# Mutating a nanobody against a Gordonia cupin barrel protein

The surface covered by this nanobody combined strands lined with nonpolar side chains and loops bearing charged residues and histidines. It belonged to the target, a Cupin 2 conserved barrel domain-containing protein from Gordonia. All structures and binding outcomes here were computed, and none was measured.

Target sequence: MTARASNVAEWTEVGGLDAIEDGPRADRPLVKVEAREDGVTVVRIAFTGGQRMPDHQAAQPILIMGQHGRVEVNIAGTAVAVTPGRAVHIAANVRHELSAQDAASVTLLVLNSAEA

Starting nanobody: QVQLVESGGGLVQAGGSLRLSCAASGFTFRLYLAAWYRQAPGKEREWVAAIYPGDGDTRYADSVKGRFTISRDNAKNTVYLQMNSLKPEDTAVYYCNVYRYGNYANQDDYWGQGTQVTVSA

Here is the predicted structure of the unmutated complex.
């Protein structure tokens, strides 16, 4: 991995959020980082039908935005459907699970605190 | 110092059984998805079975369903694969895999070095 110590771009275009060339593994959904920027990491998550991401948590707050199909996000027993045009914000360290009955995808932002 | 050490491979006649073990250290095993993969000579590595953290739910490839059983013992940091009714086509190097989604930005995806299983006709 190459260090990016001198990369201080003021803005960056992020593409590939609807990409299909890297699919889910047989035993788990695809989780692919599409961009790493100050304050945010952009992640593409793709499911085949019946896949799930078991109950877990992230140390940073996250925003999960629908890209294709329907992903169920379960948070403390409450199910929230995430489809194109919808999103759910989850605070840091809040446990959640994602699942899909059919092929689906989301764009997930890991929201990092900016450096002071 | 993540370590995954597979054992239990060997030579067995068709119809026989073997039990593979994978001992884990250097991380909090109970939080990880655990899986077995295999790779036969000249073929791509393929998924065999997985067991989820927490609820212990299991998944199997169609080619092994009903014959193989994955299990885990979190107190011993070990995942097992019980292989029954073995066939020559099950001949492969079997790899232990553990995975955790982490903070989404950096997943933990660790692999063992593999153990050979050979099933003679």

Residues are numbered sequentially along each chain, not by an antibody scheme. Each mutant was built on and compared with the working design, the best one so far, which at first was the starting nanobody.

## 1. D55→E and A105→Y

With D55→E in CDR2 and A105→Y in CDR3, the target was predicted to be held far more weakly. Binder D55 had formed a salt bridge with target R52, whereas the longer glutamate found no steady partner. The tyrosine packed against target T41 and V110 but lacked the alanine's backbone hydrogen bond to target R36. Either loss could have been responsible, and neither mutation was kept.

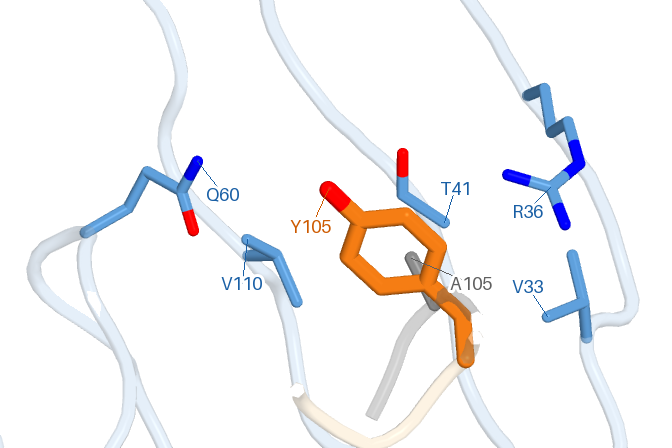
A105→Y with target V33, R36, T41, Q60 and V110, the old side chain in gray, the new one in orange and target residues in blue. Each close-up shows one of several predicted models, with close polar atoms joined by dashes; the text goes by what most predictions agree on, which may be fewer bonds.

## 2. R30→S and D109→E

The verdict on R30→S with D109→E was that modelled binding stayed about the same. CDR1 position 30 made no lasting target contact as either residue. In CDR3, the glutamate preserved the aspartate's salt bridge to target R25 and added one to R28. That brought no evident net benefit, so the working design stood.

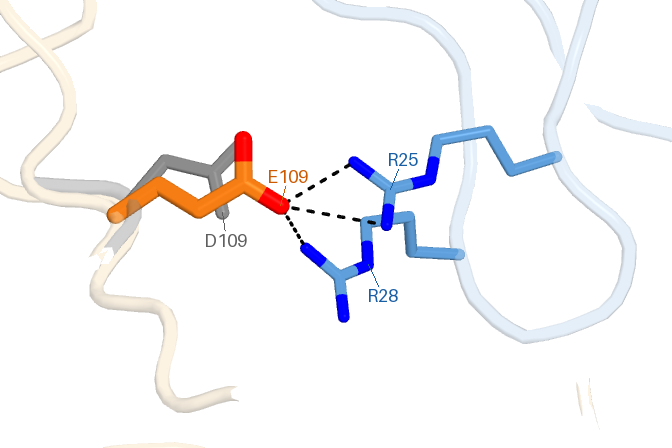
D109→E with target R25 and R28.

## 3. Y52→H

Once Y52→H was introduced in CDR2, binding was expected to decrease. Like the tyrosine, the histidine lay against target R52 and P54, and it added a hydrogen bond to R52. Elsewhere, binder D109 lost its salt bridge to target R25, and framework Y37 switched its hydrogen bond from R25 to target R28. A smaller, more polar ring may have covered this patch less well. The tyrosine stayed.

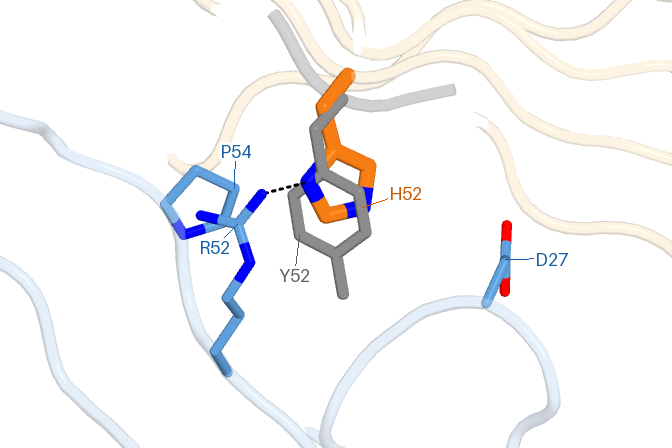
Y52→H with target D27, R52 and P54.

## 4. D55→Q and Y99→Q

D55→Q and Y99→Q, placed in the working design, shifted predicted binding unfavorably. The neutral glutamine at 55 gave up the salt bridge to target R52. In CDR3, the packing of Y99 against target R28 became a hydrogen bond. Binder Y52 and Y101 gained hydrogen bonds to the target backbone but lost packing on R52 and V31, respectively. The added polar contacts apparently did not repay the losses, and the pair was dropped.

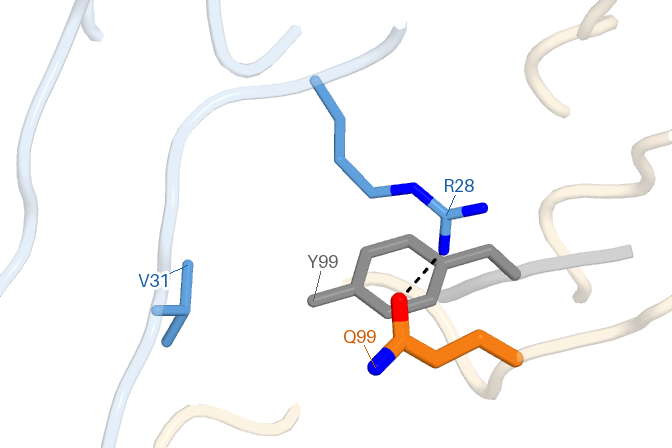
Y99→Q with target R28 and V31.

## 5. Y104→W

With Y104→W in CDR3, the model expected a weaker hold on the target. The tyrosine had nestled among target I45, M53, H56, A58, I62 and L108, hydrogen-bonding to H56 and H96. Tryptophan retained most of the packing and reached target L98, but bonded to neither histidine. Binder D109 also lost its salt bridge to target R25. Bulk seemed a poor substitute for the hydroxyl, and Y104 was retained.

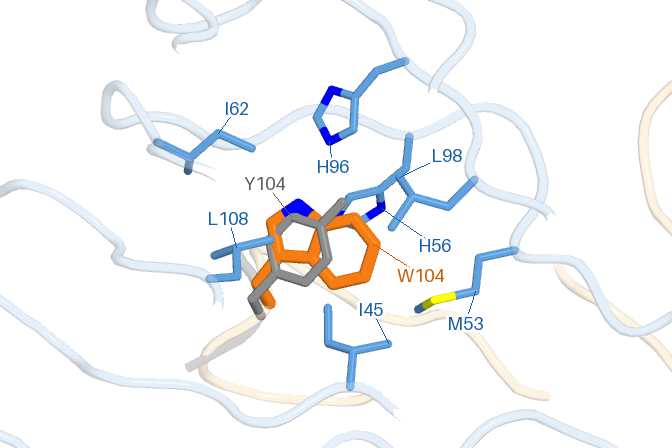
Y104→W with target I45, M53, H56, I62, H96, L98 and L108.

## 6. Y52→F

For Y52→F, the prediction was about equal binding. Phenylalanine rested on target R52 and P54 just as tyrosine had. Read alongside the histidine mutant, this suggested that the position needed a largely nonpolar ring and could spare the hydroxyl. The working design was unchanged.

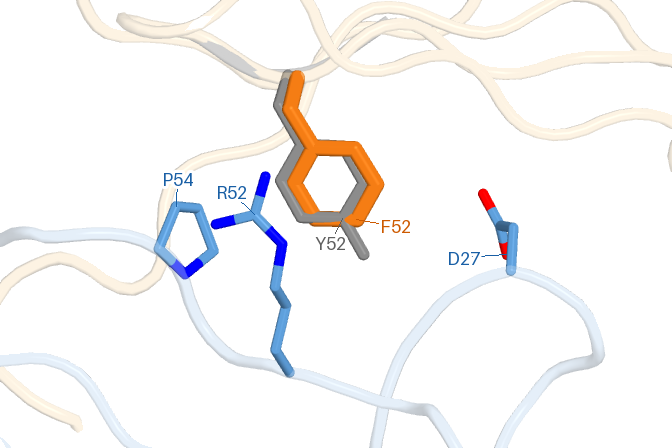
Y52→F with target D27, R52 and P54.

## 7. L33→T and Q107→Y

Once L33→T in CDR1 and Q107→Y in CDR3 were made, binding was expected to increase. The leucine had only grazed target D27 and R28, and the threonine only grazed P54. Position 107 traded packing on target V31 for a faint touch on R28.

These contacts explained little, so the gain may have come from neighbors resettling. Binder Y37 now packed on target D27 and hydrogen-bonded to R28 instead of R25, while binder Y101 reached target H56. Binder R59 no longer sat near the like-charged target R52, though binder A105 lost its packing on target T41. Neither mutation could be credited alone, and both entered the working design.

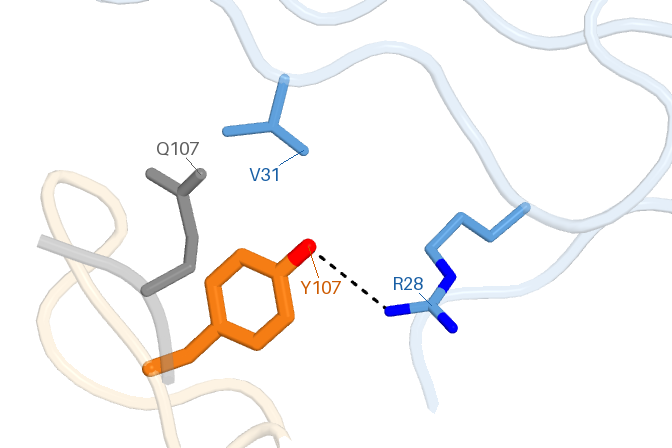
Q107→Y with target R28 and V31.

## 8. R59→I and N103→T

R59→I in CDR2 and N103→T in CDR3 together lowered predicted binding. The arginine had merely brushed target G50, and the isoleucine packed against target D27. The threonine, however, lost the asparagine's hydrogen bond to the backbone of target A59, and binder Y37 lost its bond to target R28. New contacts from binder W47, A50 and Y52 apparently fell short of compensating. The mutant was set aside.

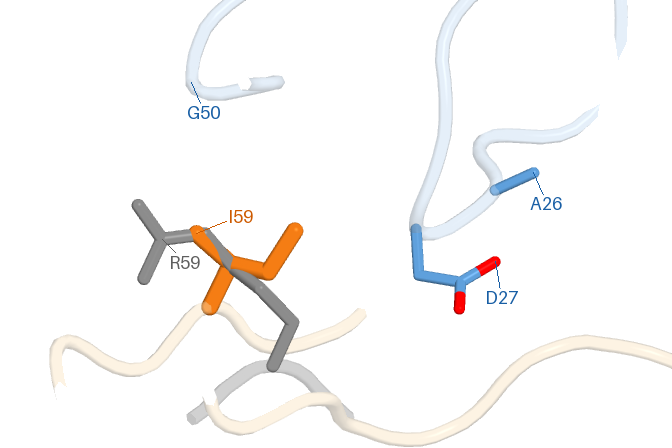
R59→I with target A26, D27 and G50.

## 9. Y104→E

With Y104→E, the target was predicted to be held about equally tightly. Glutamate gave up packing on target I45, M53 and I62 but still lay against H56 and L108, and it kept the hydrogen bonds to H56 and H96. Binder R59 also gained a bond to the backbone of target D27. Set against the tryptophan mutant, this implied that bonding to the histidines mattered more than filling the pocket. Y104 remained.

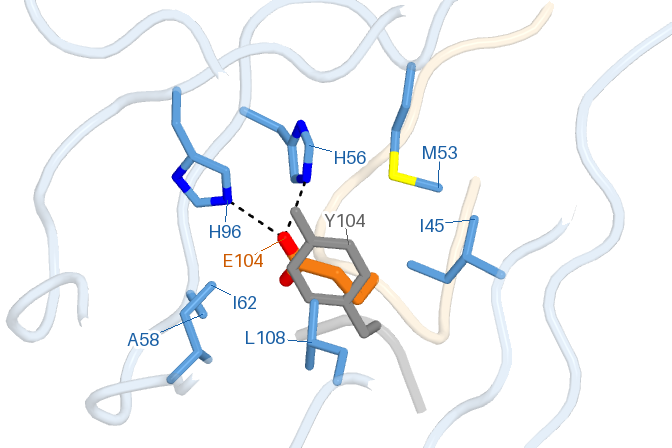
Y104→E with target I45, M53, H56, A58, I62, H96 and L108.

## 10. N97→Q

The outcome for N97→Q, at the base of CDR3, was weaker computed binding. Asparagine had hydrogen-bonded to target R28, which glutamine scarcely reached. The extra methylene probably put the amide out of position. Binder N103 gained a bond to target Q60 and binder Y104 packed on target H96, but the mutation was not kept.

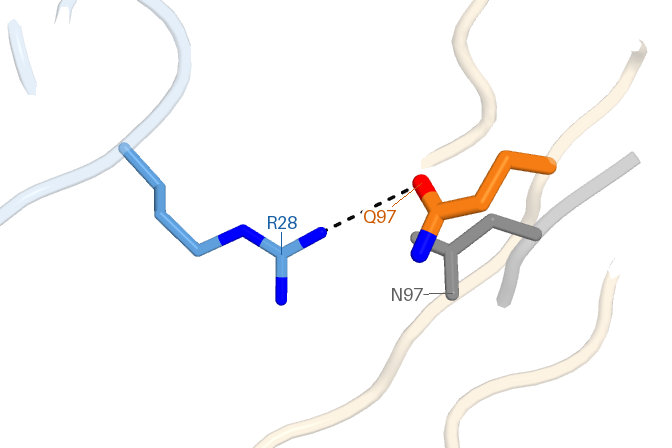
N97→Q with target R28.

## 11. R100→L and N103→L

Once R100→L and N103→L were placed in CDR3, binding was expected to fall. Leucine at 100 removed a like-charge pairing with target R95 but made no steady contact. Leucine at 103 replaced the hydrogen bond to the target A59 backbone with glancing contacts on A59 and V110. Binder Y101 also came off target P54 and H56, suggesting a disturbed loop. Both mutations were discarded.

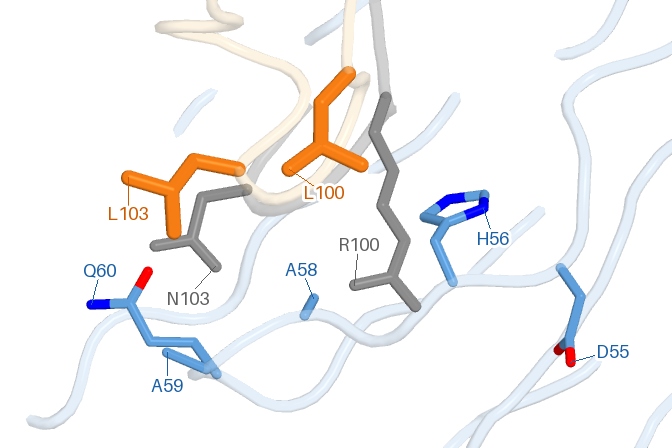
N103→L and R100→L with target D55, H56, A58, A59 and Q60.

## 12. N103→M and Y104→L

N103→M and Y104→L, added to the working design, reduced modelled binding. Methionine packed on target A59 in place of the hydrogen bond to its backbone. Leucine left the tyrosine's pocket and its histidine partners, packing only on target V110. Nonpolar side chains seemed unable to anchor this stretch of CDR3, though the blame could not be divided. Neither was carried forward.

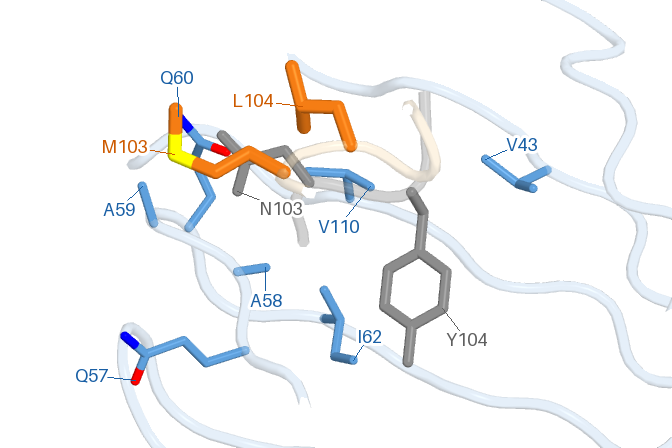
Y104→L and N103→M with target V43, Q57, A58, A59, Q60, I62 and V110.

## 13. Y99→D and R100→N

With Y99→D and R100→N, the predicted hold was far weaker. Aspartate swapped packing on target R28 for a salt bridge, and asparagine relieved the like-charge pairing with target R95 without finding a partner. Despite these sensible-looking charges, the nanobody shifted on the target. Framework W47 left target A26 and D27, and binder Y52 left target R52. Binder D55 paired with target R95, while binder D57 came close to the like-charged target D55. The mutant was rejected.

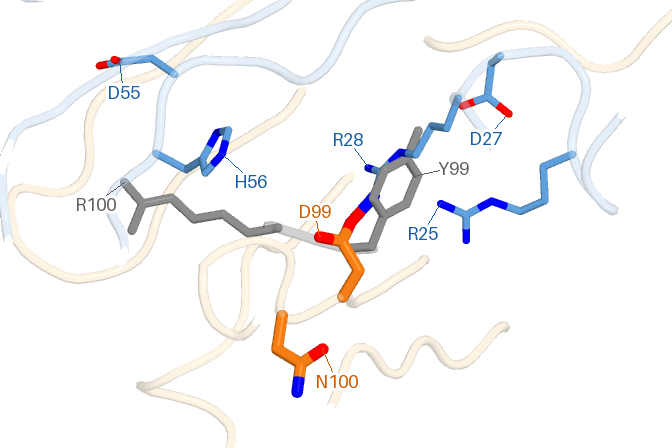
Y99→D and R100→N with target R25, D27, R28, D55 and H56.

## 14. Y107→W

For Y107→W, the model's answer was tighter binding. The tyrosine had hardly touched target R28, whereas tryptophan packed against target V31. Binder R59 also gained a hydrogen bond to the backbone of target D27. The original glutamine had reached V31 too, but a broad, nonpolar indole plausibly covered the valine better. W107 joined the working design.

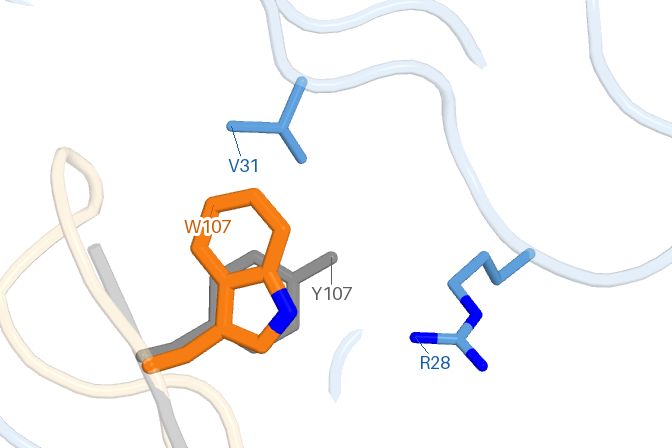
Y107→W with target R28 and V31.

## 15. Y101→F and D109→E

Once Y101→F and D109→E were combined in CDR3, binding was expected to drop sharply. Phenylalanine stayed on target M53 and P54 but exchanged H56 for V31. Glutamate kept the salt bridge to target R28, while binder N103 lost its bond to the target A59 backbone. Because D109→E had been tolerated in an earlier mutant, suspicion fell on Y101→F, although the background differed and the contacts hardly explained so large a fall. The pair was dropped.

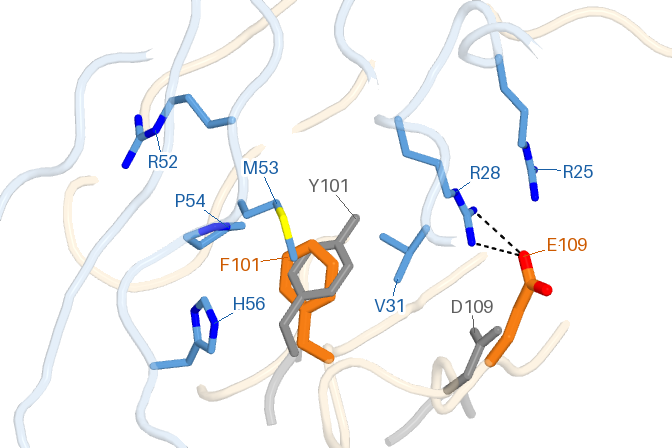
Y101→F and D109→E with target R25, R28, V31, R52, M53, P54 and H56.

## 16. Y104→V

Y104→V, placed in the working design, weakened predicted binding. Valine lost the pocket packing and the bonds to target H56 and H96, only skimming R36, T41, V43 and V110. Binder W107 picked up packing on target R28. Valine was presumably too short and too nonpolar to engage the histidines, and Y104 was kept.

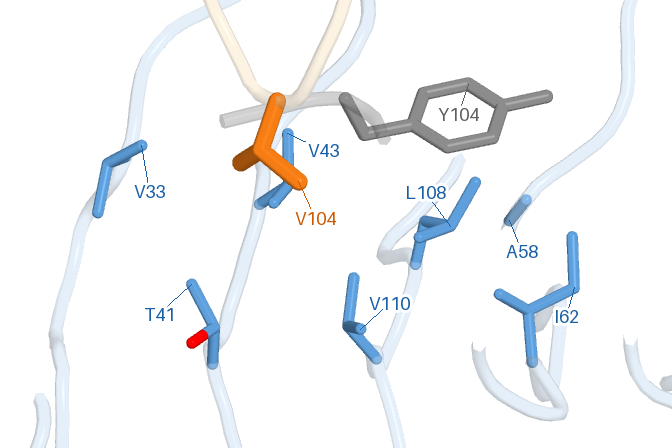
Y104→V with target V33, T41, V43, A58, I62, L108 and V110.

## The final design

The best design overall came from mutant 14 and carried L33→T and Q107→W relative to the start. It was predicted to bind far better than the starting nanobody, and its interface was modelled with confidence.

Final nanobody: QVQLVESGGGLVQAGGSLRLSCAASGFTFRLYTAAWYRQAPGKEREWVAAIYPGDGDTRYADSVKGRFTISRDNAKNTVYLQMNSLKPEDTAVYYCNVYRYGNYANWDDYWGQGTQVTVSA

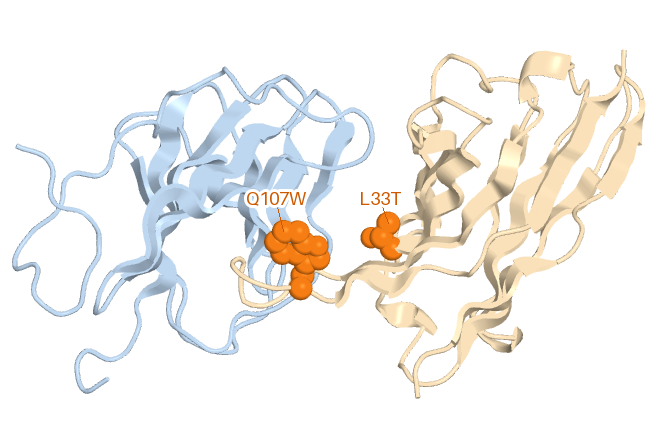
The whole final complex, with the target in pale blue, the binder in pale orange and the side chains that differ from the start as orange spheres.

## What the predictions favored

At binder position 104, the predictions favored a side chain able to hydrogen-bond to target H56 and H96, either tyrosine or glutamate. They favored tryptophan at 107 over target V31, alongside threonine at 33. Position 52 suited tyrosine or phenylalanine against target R52 and P54.

Around target A26 to R28, the favored arrangement used binder Y37, W47, R59, Y99, the short amide of N97 and an acid at 109. Evidence from paired mutations also supported keeping binder D55 for target R52, Y101 for target M53, P54 and H56, and N103 for the target A59 backbone.

The changes to avoid were tryptophan or aliphatic residues at 104, histidine at 52 and glutamine at 97. Replacing the packing of Y99 with a polar contact, or removing R100 despite its like-charged neighbor, also fared poorly in every pairing tried.